# Nanobody variants against a DUF2188 domain-containing protein

Target, a DUF2188 domain-containing protein: MKHIVKYTESERGWGGEIWYRGFDSEEEARAAVHDTNKNLPKDHVPDYYIQAKYDGVKDKVPEGYKF

Starting nanobody, numbered sequentially along the chain: EVQLVESGGGLVQPGGSLRLSCAASGRPLSYFLMAWYRQAPGKGRELVAGIDIDGDTDYADSVKGRFTISRDNAKNTLYLQMNSLRPEDTAVYYCVADEEGVYFLGLRNADDFDYWGQGTLVTVSS

The two are predicted to dock like this:
């Protein structure tokens, strides 16, 4: 069982990518979410960004994809 | 999952004060971007105040200087101190939480909040 963090990479006009990381605890997963998101601007959407979201507990780390 | 229960609403005269509480259960509050929304009769939902996982706060212009958002992680409780209340502050106040923490895409959009409390009514009347 792994605590999953979903990462979204986006570049305006070019689409994006989704990938996942697994962690042994929710605390570690939440810390990783915070570490990624703390660098994001709070007052505008940048042209390029990576953001993270806690995605619950799963048996296996999901496969990423482009969109 | 987190469950949110608001309390502290009531009837108060203009110029008065109230403190709203939001008790959270199921997960630590520190995992979430937390906010207070309000909805006056016949109106849409309005962001009142927010506090992110870093403790940074933001307020609607209409409440700046009068309202203070805070949290107590040890009690797992979010607060809204409301001072100098006006009749236009009359609304149902909701405690809300966003699973994603600081999320600049839609940070001030009500649809981005995953969890909502039941609401507590604040009436400001002469």
């Amino acid at each position: 069982m792994k605590h999953i963090v979903k990462y979204t990479e986006s570049e305006r006009g070019w689409g994006g990518e989704i990938w996942y990381r697994g962690f042994d605890s929710e605390e570690e997963a939440r810390a990783a979410v915070h570490d990624t998101n703390k660098n994001l601007p709070k007052d505008h959407v940048p042209d390029y960004y990576i953001q993270a979201k806690y995605d619950g507990v799963k048996d296996k780390v999901p496969e990423g994809y482009k969109f | 999952e987190v469950q949110l229960v608001e309390s502290g609403g009531g009837l108060v005269q203009p110029g008065g004060s109230l403190r709203l509480s939001c008790a959270a259960s199921g997960r630590p509050l520190s995992y979430f971007l937390m906010a207070w929304y309000r909805q006056a009769p016949g109106k849409g939902r309005e962001l009142v105040a927010g506090i992110d996982i870093d403790g940074d706060t933001d307020y609607a212009d209409s409440v700046k200087g009068r309202f203070t958002i805070s949290r107590d992680n040890a009690k797992n409780t979010l607060y809204l101190q409301m001072n100098s209340l006006r009749p236009e502050d009359t609304a149902v106040y909701y405690c809300v939480a966003d699973e994603e923490g600081v999320y600049f895409l839609g940070l001030r959009n009500a649809d981005d909040f995953d969890y909502w409390g039941q609401g507590t009514l604040v009436t400001v009347s002469s």

All structures and binding effects described here are computed predictions, not measurements.

## Mutant 1: E to D at position 99

The variant with E to D at position 99 is predicted to bind about as well as the starting nanobody, which serves as the first baseline. The change shortens a CDR3 side chain and keeps its negative charge. Neither version is placed reliably on the target, so their contacts cannot be compared. The baseline stays.

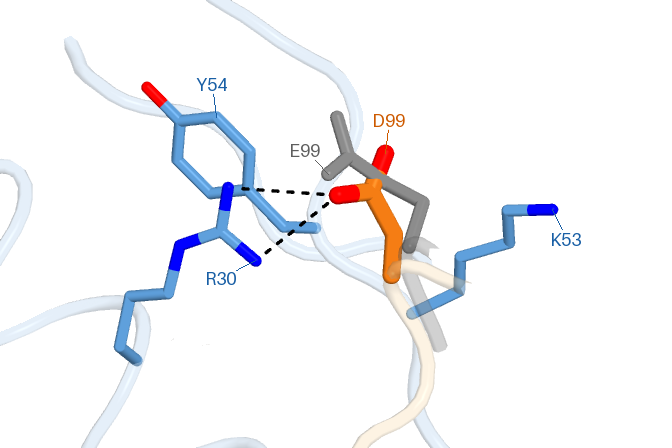
E to D at position 99, with the old side chain in gray, the new one in orange, and target R30, K53 and Y54 in blue. Each close-up shows one of several predicted models, with close polar atoms joined by dashes; the discussion ignores those that don't recur across predictions.

## Mutant 2: I to T at position 53 and E to A at position 100

With I to T at position 53 and E to A at position 100, the binder is expected to bind more strongly. The model now settles on a pose. In CDR3, A100 packs against target K53 and makes a backbone hydrogen bond to target N37, while T53 in CDR2 only grazes target H34. Neither change can be credited alone, and both enter the baseline.

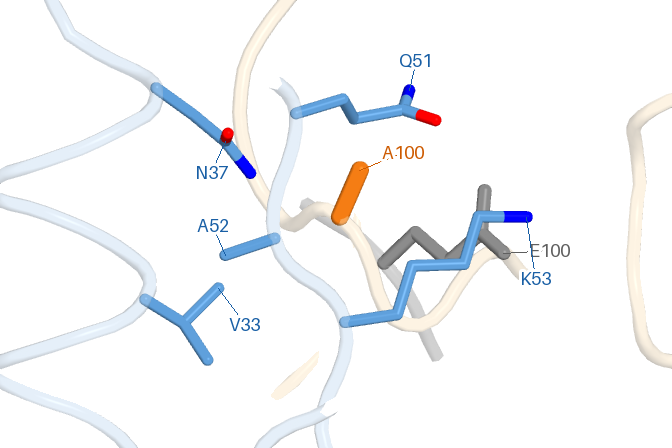
E to A at position 100, with target V33, N37, Q51, A52 and K53.

## Mutant 3: Y to E at position 31

The binder bearing Y to E at position 31 is predicted to engage the target far less tightly than the baseline. Y31 in CDR1 rests against E26 and R30 on a target helix, whereas the mutant has no dependable pose. The likely costs are lost ring packing and an acid placed near target E26. Y31 is kept.

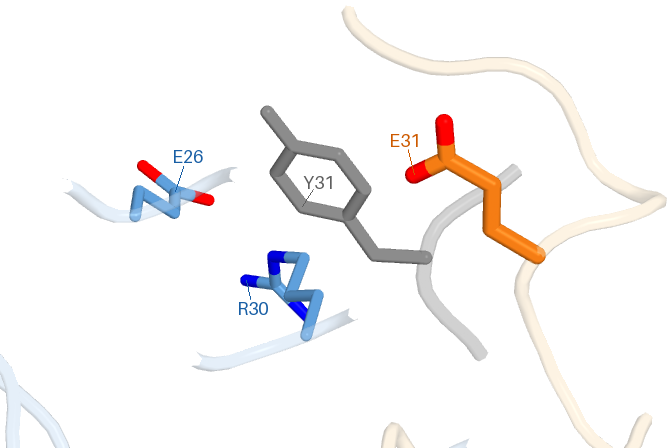
Y to E at position 31, with target E26 and R30.

## Mutant 4: F to D at position 32

The computed consequence of F to D at position 32 is greatly weakened binding. F32 in CDR1 only brushes target R30, too little contact to explain why the pose becomes uncertain. The ring may instead support the shape of the loop, which a small charged group would do poorly. F32 is kept.

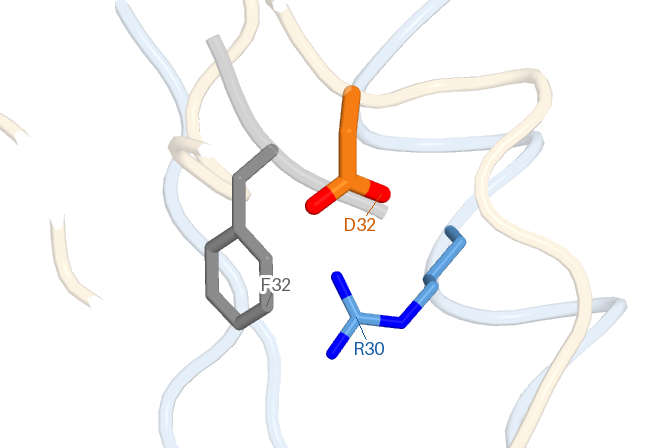
F to D at position 32, with target R30.

## Mutant 5: E to N at position 99

The variant with E to N at position 99 is a stronger predicted binder than the baseline. Binder E99 forms a salt bridge with target R30. N99 replaces it with a hydrogen bond and still lies against target K53 and Y54, while binder F32 now packs against target R30. A short, neutral amide may fit this site well enough to offset the lost charge pairing. N99 joins the baseline.

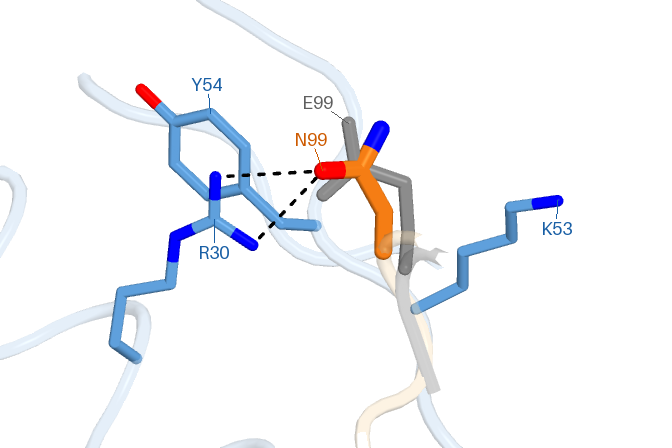
E to N at position 99, with target R30, K53 and Y54.

## Mutant 6: R to L at position 27

With R to L at position 27, the binder is expected to bind far less strongly. R27 in CDR1 lies along target E26 and forms a salt bridge with it. Leucine cannot pair with that acid, which may be why the mutant cannot be placed reliably. R27 stays.

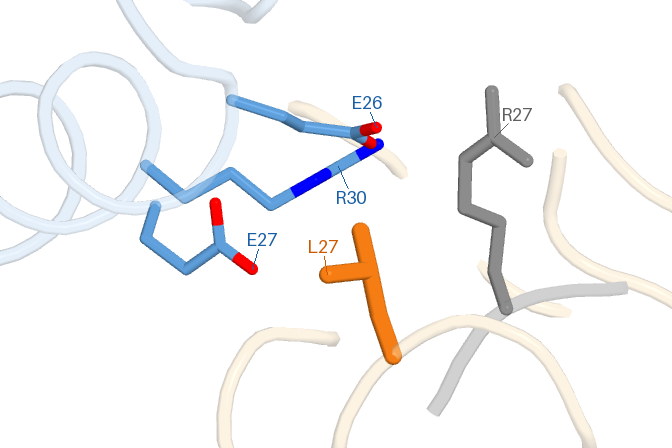
R to L at position 27, with target E26, E27 and R30.

## Mutant 7: D to Y at position 54 and N to D at position 99

The binder bearing D to Y at position 54 and N to D at position 99 is modelled as engaging far less tightly, with no well-defined pose. A bulky ring replaces the CDR2 acid that hydrogen-bonds to target H34 and forms a salt bridge with target K42. Position 99 also regains a negative charge. Either change could be responsible, and neither is kept.

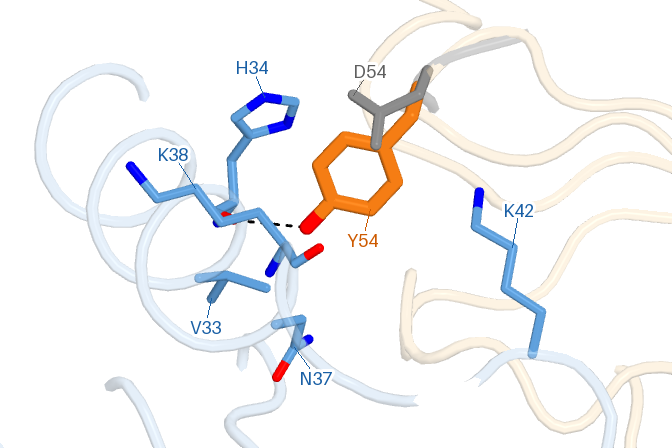
D to Y at position 54, with target V33, H34, N37, K38 and K42.

## Mutant 8: Y to D at position 31 and Y to H at position 103

The predicted consequence of Y to D at position 31 and Y to H at position 103 is weakened binding. Binder D31 gains a salt bridge with target R30 but sits close to the like charge of target E26, where the ring packs in the baseline. In CDR3, H103 turns a glancing contact with target Q51 into a hydrogen bond. Binder D112 gains a backbone hydrogen bond to target K53, while binder D54 loses its bond to target H34. Repulsion and lost contacts may outweigh the gains, although the two changes cannot be separated. Both are dropped.

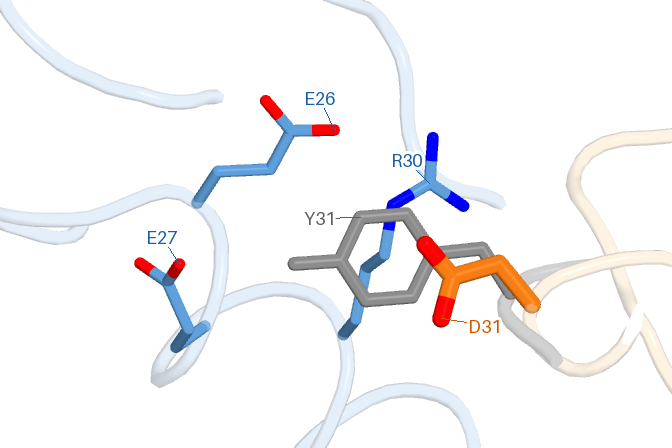
Y to D at position 31, with target E26, E27 and R30.

## Mutant 9: Y to R at position 31

The variant with Y to R at position 31 is a weaker predicted binder than the baseline. The arginine forms salt bridges with target E26 and E27 but also approaches the positive target R30. Binder R27 and F32 lose their packing, and binder D54 loses its salt bridge with target K42. Because this patch carries both charges, a side chain of either sign probably meets some repulsion. Y31 stays.

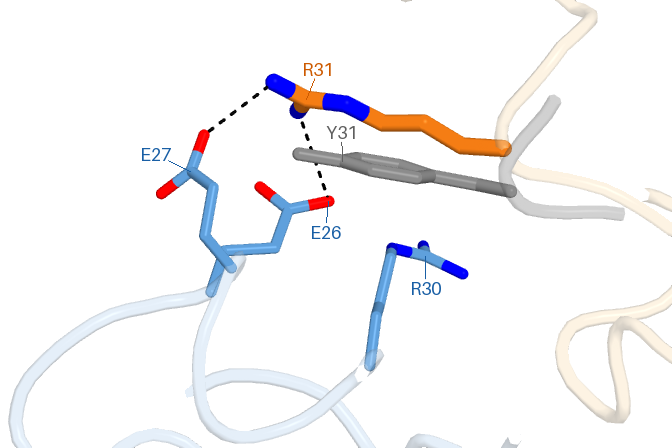
Y to R at position 31, with target E26, E27 and R30.

## Mutant 10: D to S at position 114

With D to S at position 114, the binder is expected to bind less strongly. D114 in CDR3 forms a salt bridge with K53 on a target strand, whereas the short, neutral serine makes no lasting contact. The charge pair appears to matter, and D114 is kept.

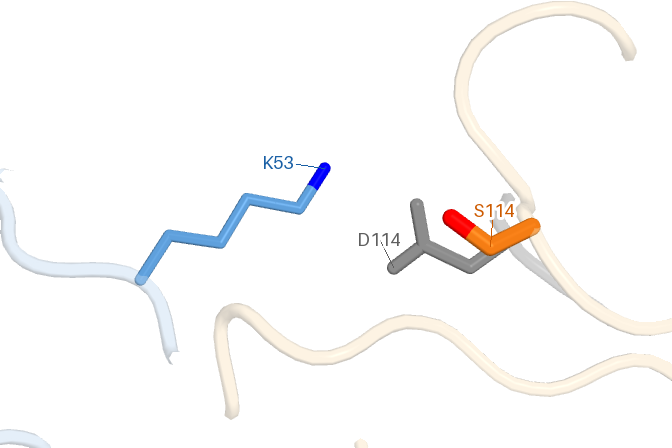
D to S at position 114, with target K53.

## Mutant 11: L to R at position 107

The binder bearing L to R at position 107 is predicted to engage more tightly than the baseline. Local contacts do not explain this, since the CDR3 residue gives up packing against target H44 and V45 and brings a positive charge near target K53. The benefit may arise elsewhere. Binder Y31 gains a backbone hydrogen bond to target R30, and binder D54 and F104 settle against target H34 and N37, respectively, although D54 loses its salt bridge with target K42. R107 enters the baseline.

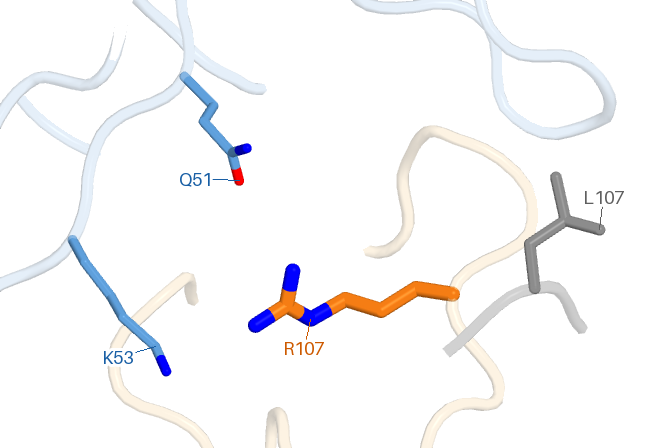
L to R at position 107, with the old binder laid onto the new pose beside target Q51 and K53.

## Mutant 12: Y to W at position 103

The computed consequence of Y to W at position 103 is strengthened binding. Either ring only skims target K42, but with tryptophan present, binder D54 and D56 gain salt bridges with target K38. The larger CDR3 ring may act indirectly, by adjusting how CDR2 meets the helix. W103 is carried forward.

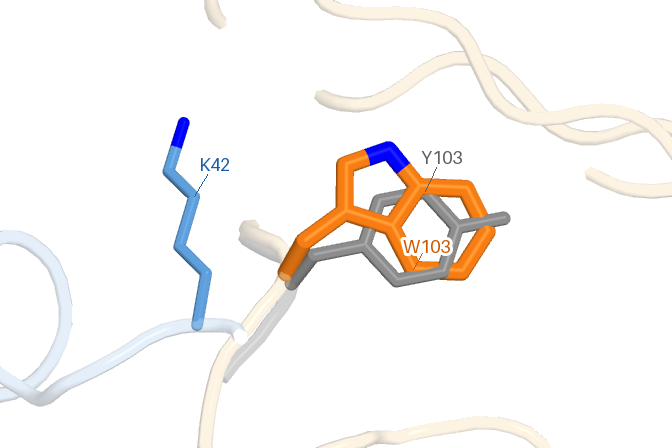
Y to W at position 103, with target K42.

## Mutant 13: Y to Q at position 31 and D to Q at position 114

The variant with Y to Q at position 31 and D to Q at position 114 is a far weaker predicted binder. Binder Q31 keeps the contacts with target R30 but lacks the tyrosine's packing against target E26 and hydrogen bond to target E27. Binder Q114 loses the salt bridge with target K53. In CDR2, D52 gains a salt bridge with target K42 as D56 loses its link to target K38. Both changes plausibly contribute, and neither is kept.

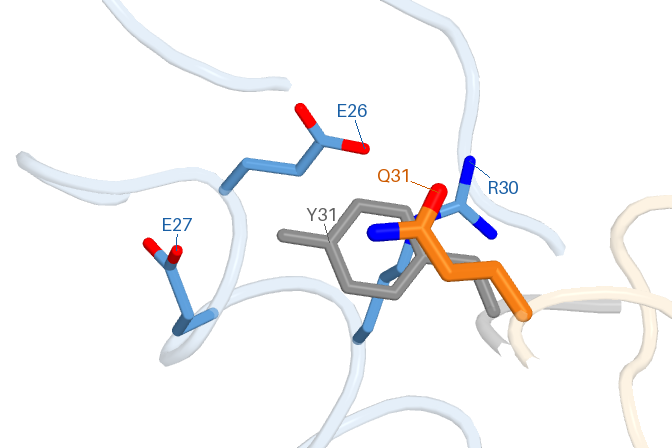
Y to Q at position 31, with target E26, E27 and R30.

## Mutant 14: Y to L at position 31

With Y to L at position 31, the binder is expected to bind less strongly. Leucine preserves the contacts with target R30 but not those with target E26 and E27, and binder R27 and F32 lose their packing. A new backbone hydrogen bond between binder N99 and target Y54 apparently does not compensate. Hydrophobic bulk alone seems insufficient here, and Y31 stays.

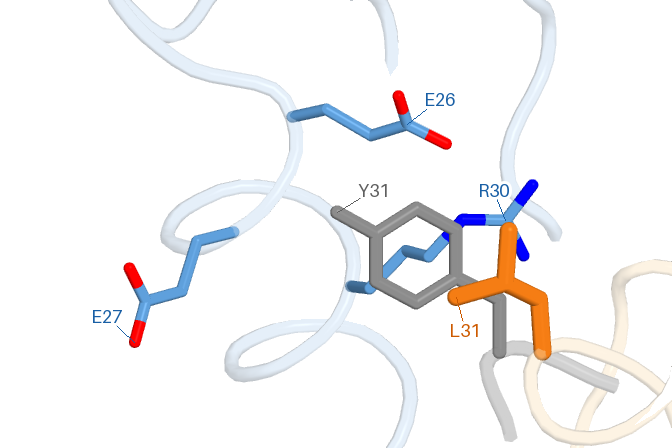
Y to L at position 31, with target E26, E27 and R30.

## Mutant 15: L to V at position 105

The binder bearing L to V at position 105 is modelled as engaging less tightly. L105 in CDR3 nestles among target L40, V45, P46 and Y49, with a backbone hydrogen bond to target P41. Valine instead contacts target K42, H44 and V45. The backbone bonds from binder positions 105 and 106 disappear, as do the CDR2 salt bridges with target K38. Branching close to the backbone may disturb the fit against this target loop. L105 is kept.

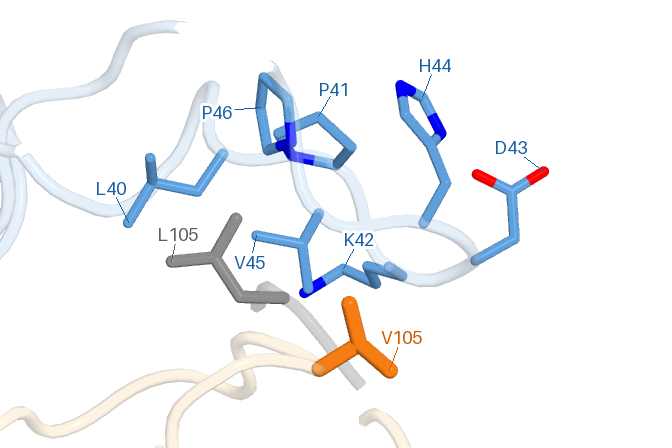
L to V at position 105, with the target loop from L40 to P46.

## Mutant 16: L to G at position 105

The predicted consequence of L to G at position 105 is roughly preserved binding. Glycine forfeits the leucine's packing but makes backbone hydrogen bonds with target P41 and K42. Binder W103 now rests against target K42, and binder F104 against target P41 and V45. These gains may balance the losses, which include the salt bridges with target K38 and the backbone bond from binder Y31 to target R30. Taken with the valine result, this suggests that backbone pairing matters more here than side-chain size. The baseline retains L105.

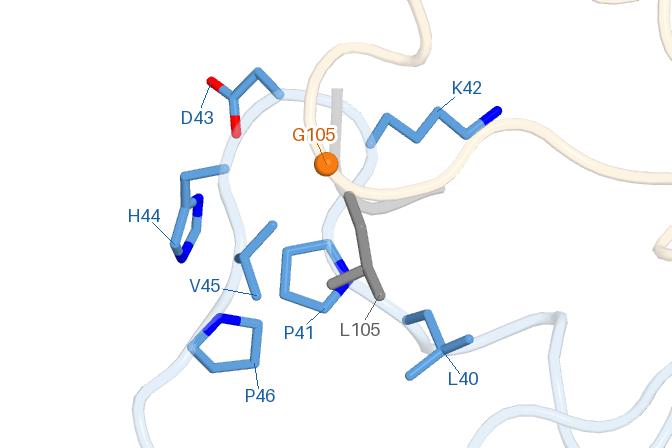
L to G at position 105, with the target loop from L40 to P46.

## The best design and what the predictions favor

The best design overall is mutant 12: EVQLVESGGGLVQPGGSLRLSCAASGRPLSYFLMAWYRQAPGKGRELVAGIDTDGDTDYADSVKGRFTISRDNAKNTLYLQMNSLRPEDTAVYYCVADNAGVWFLGRRNADDFDYWGQGTLVTVSS

It differs from the start by carrying T53, N99, A100, W103 and R107. It is predicted to bind far more strongly, through a confidently modelled interface.

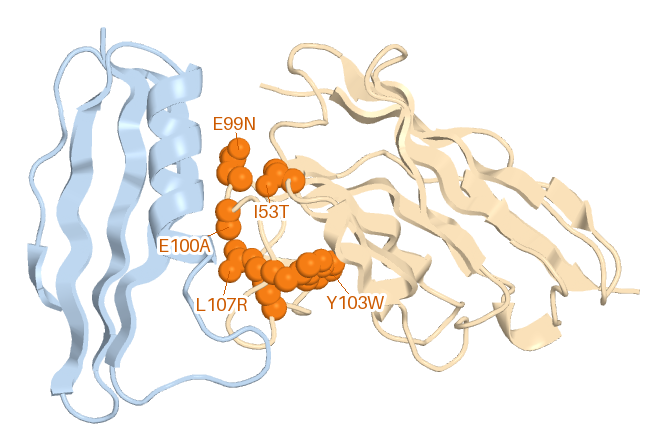
The whole final complex, with the target in pale blue, the binder in pale orange, and side chains that differ from the start as orange spheres.

Along the target helix, the predictions favor a positive residue at binder position 27 to pair with target E26. At binder position 31 they favor tyrosine, whose neutral ring and hydroxyl suit the mixed charges of target E26, E27 and R30. Phenylalanine is preferred over an acid at binder position 32. Binder D54 and D56 meet target K38 and K42 between them, although neither is tested alone.

In CDR3, the predictions favor an acid at 114 facing target K53, a neutral amide at 99, and a backbone at 105 and 106 that can pair with target P41 and K42. Leucine or glycine serves at 105. Binder T53 and A100 are supported only together, while W103 and R107 appear to help indirectly. The changes to avoid are replacing the tyrosine at 31, removing the charge at 27 or 114, putting an acid at 32, and placing valine at 105.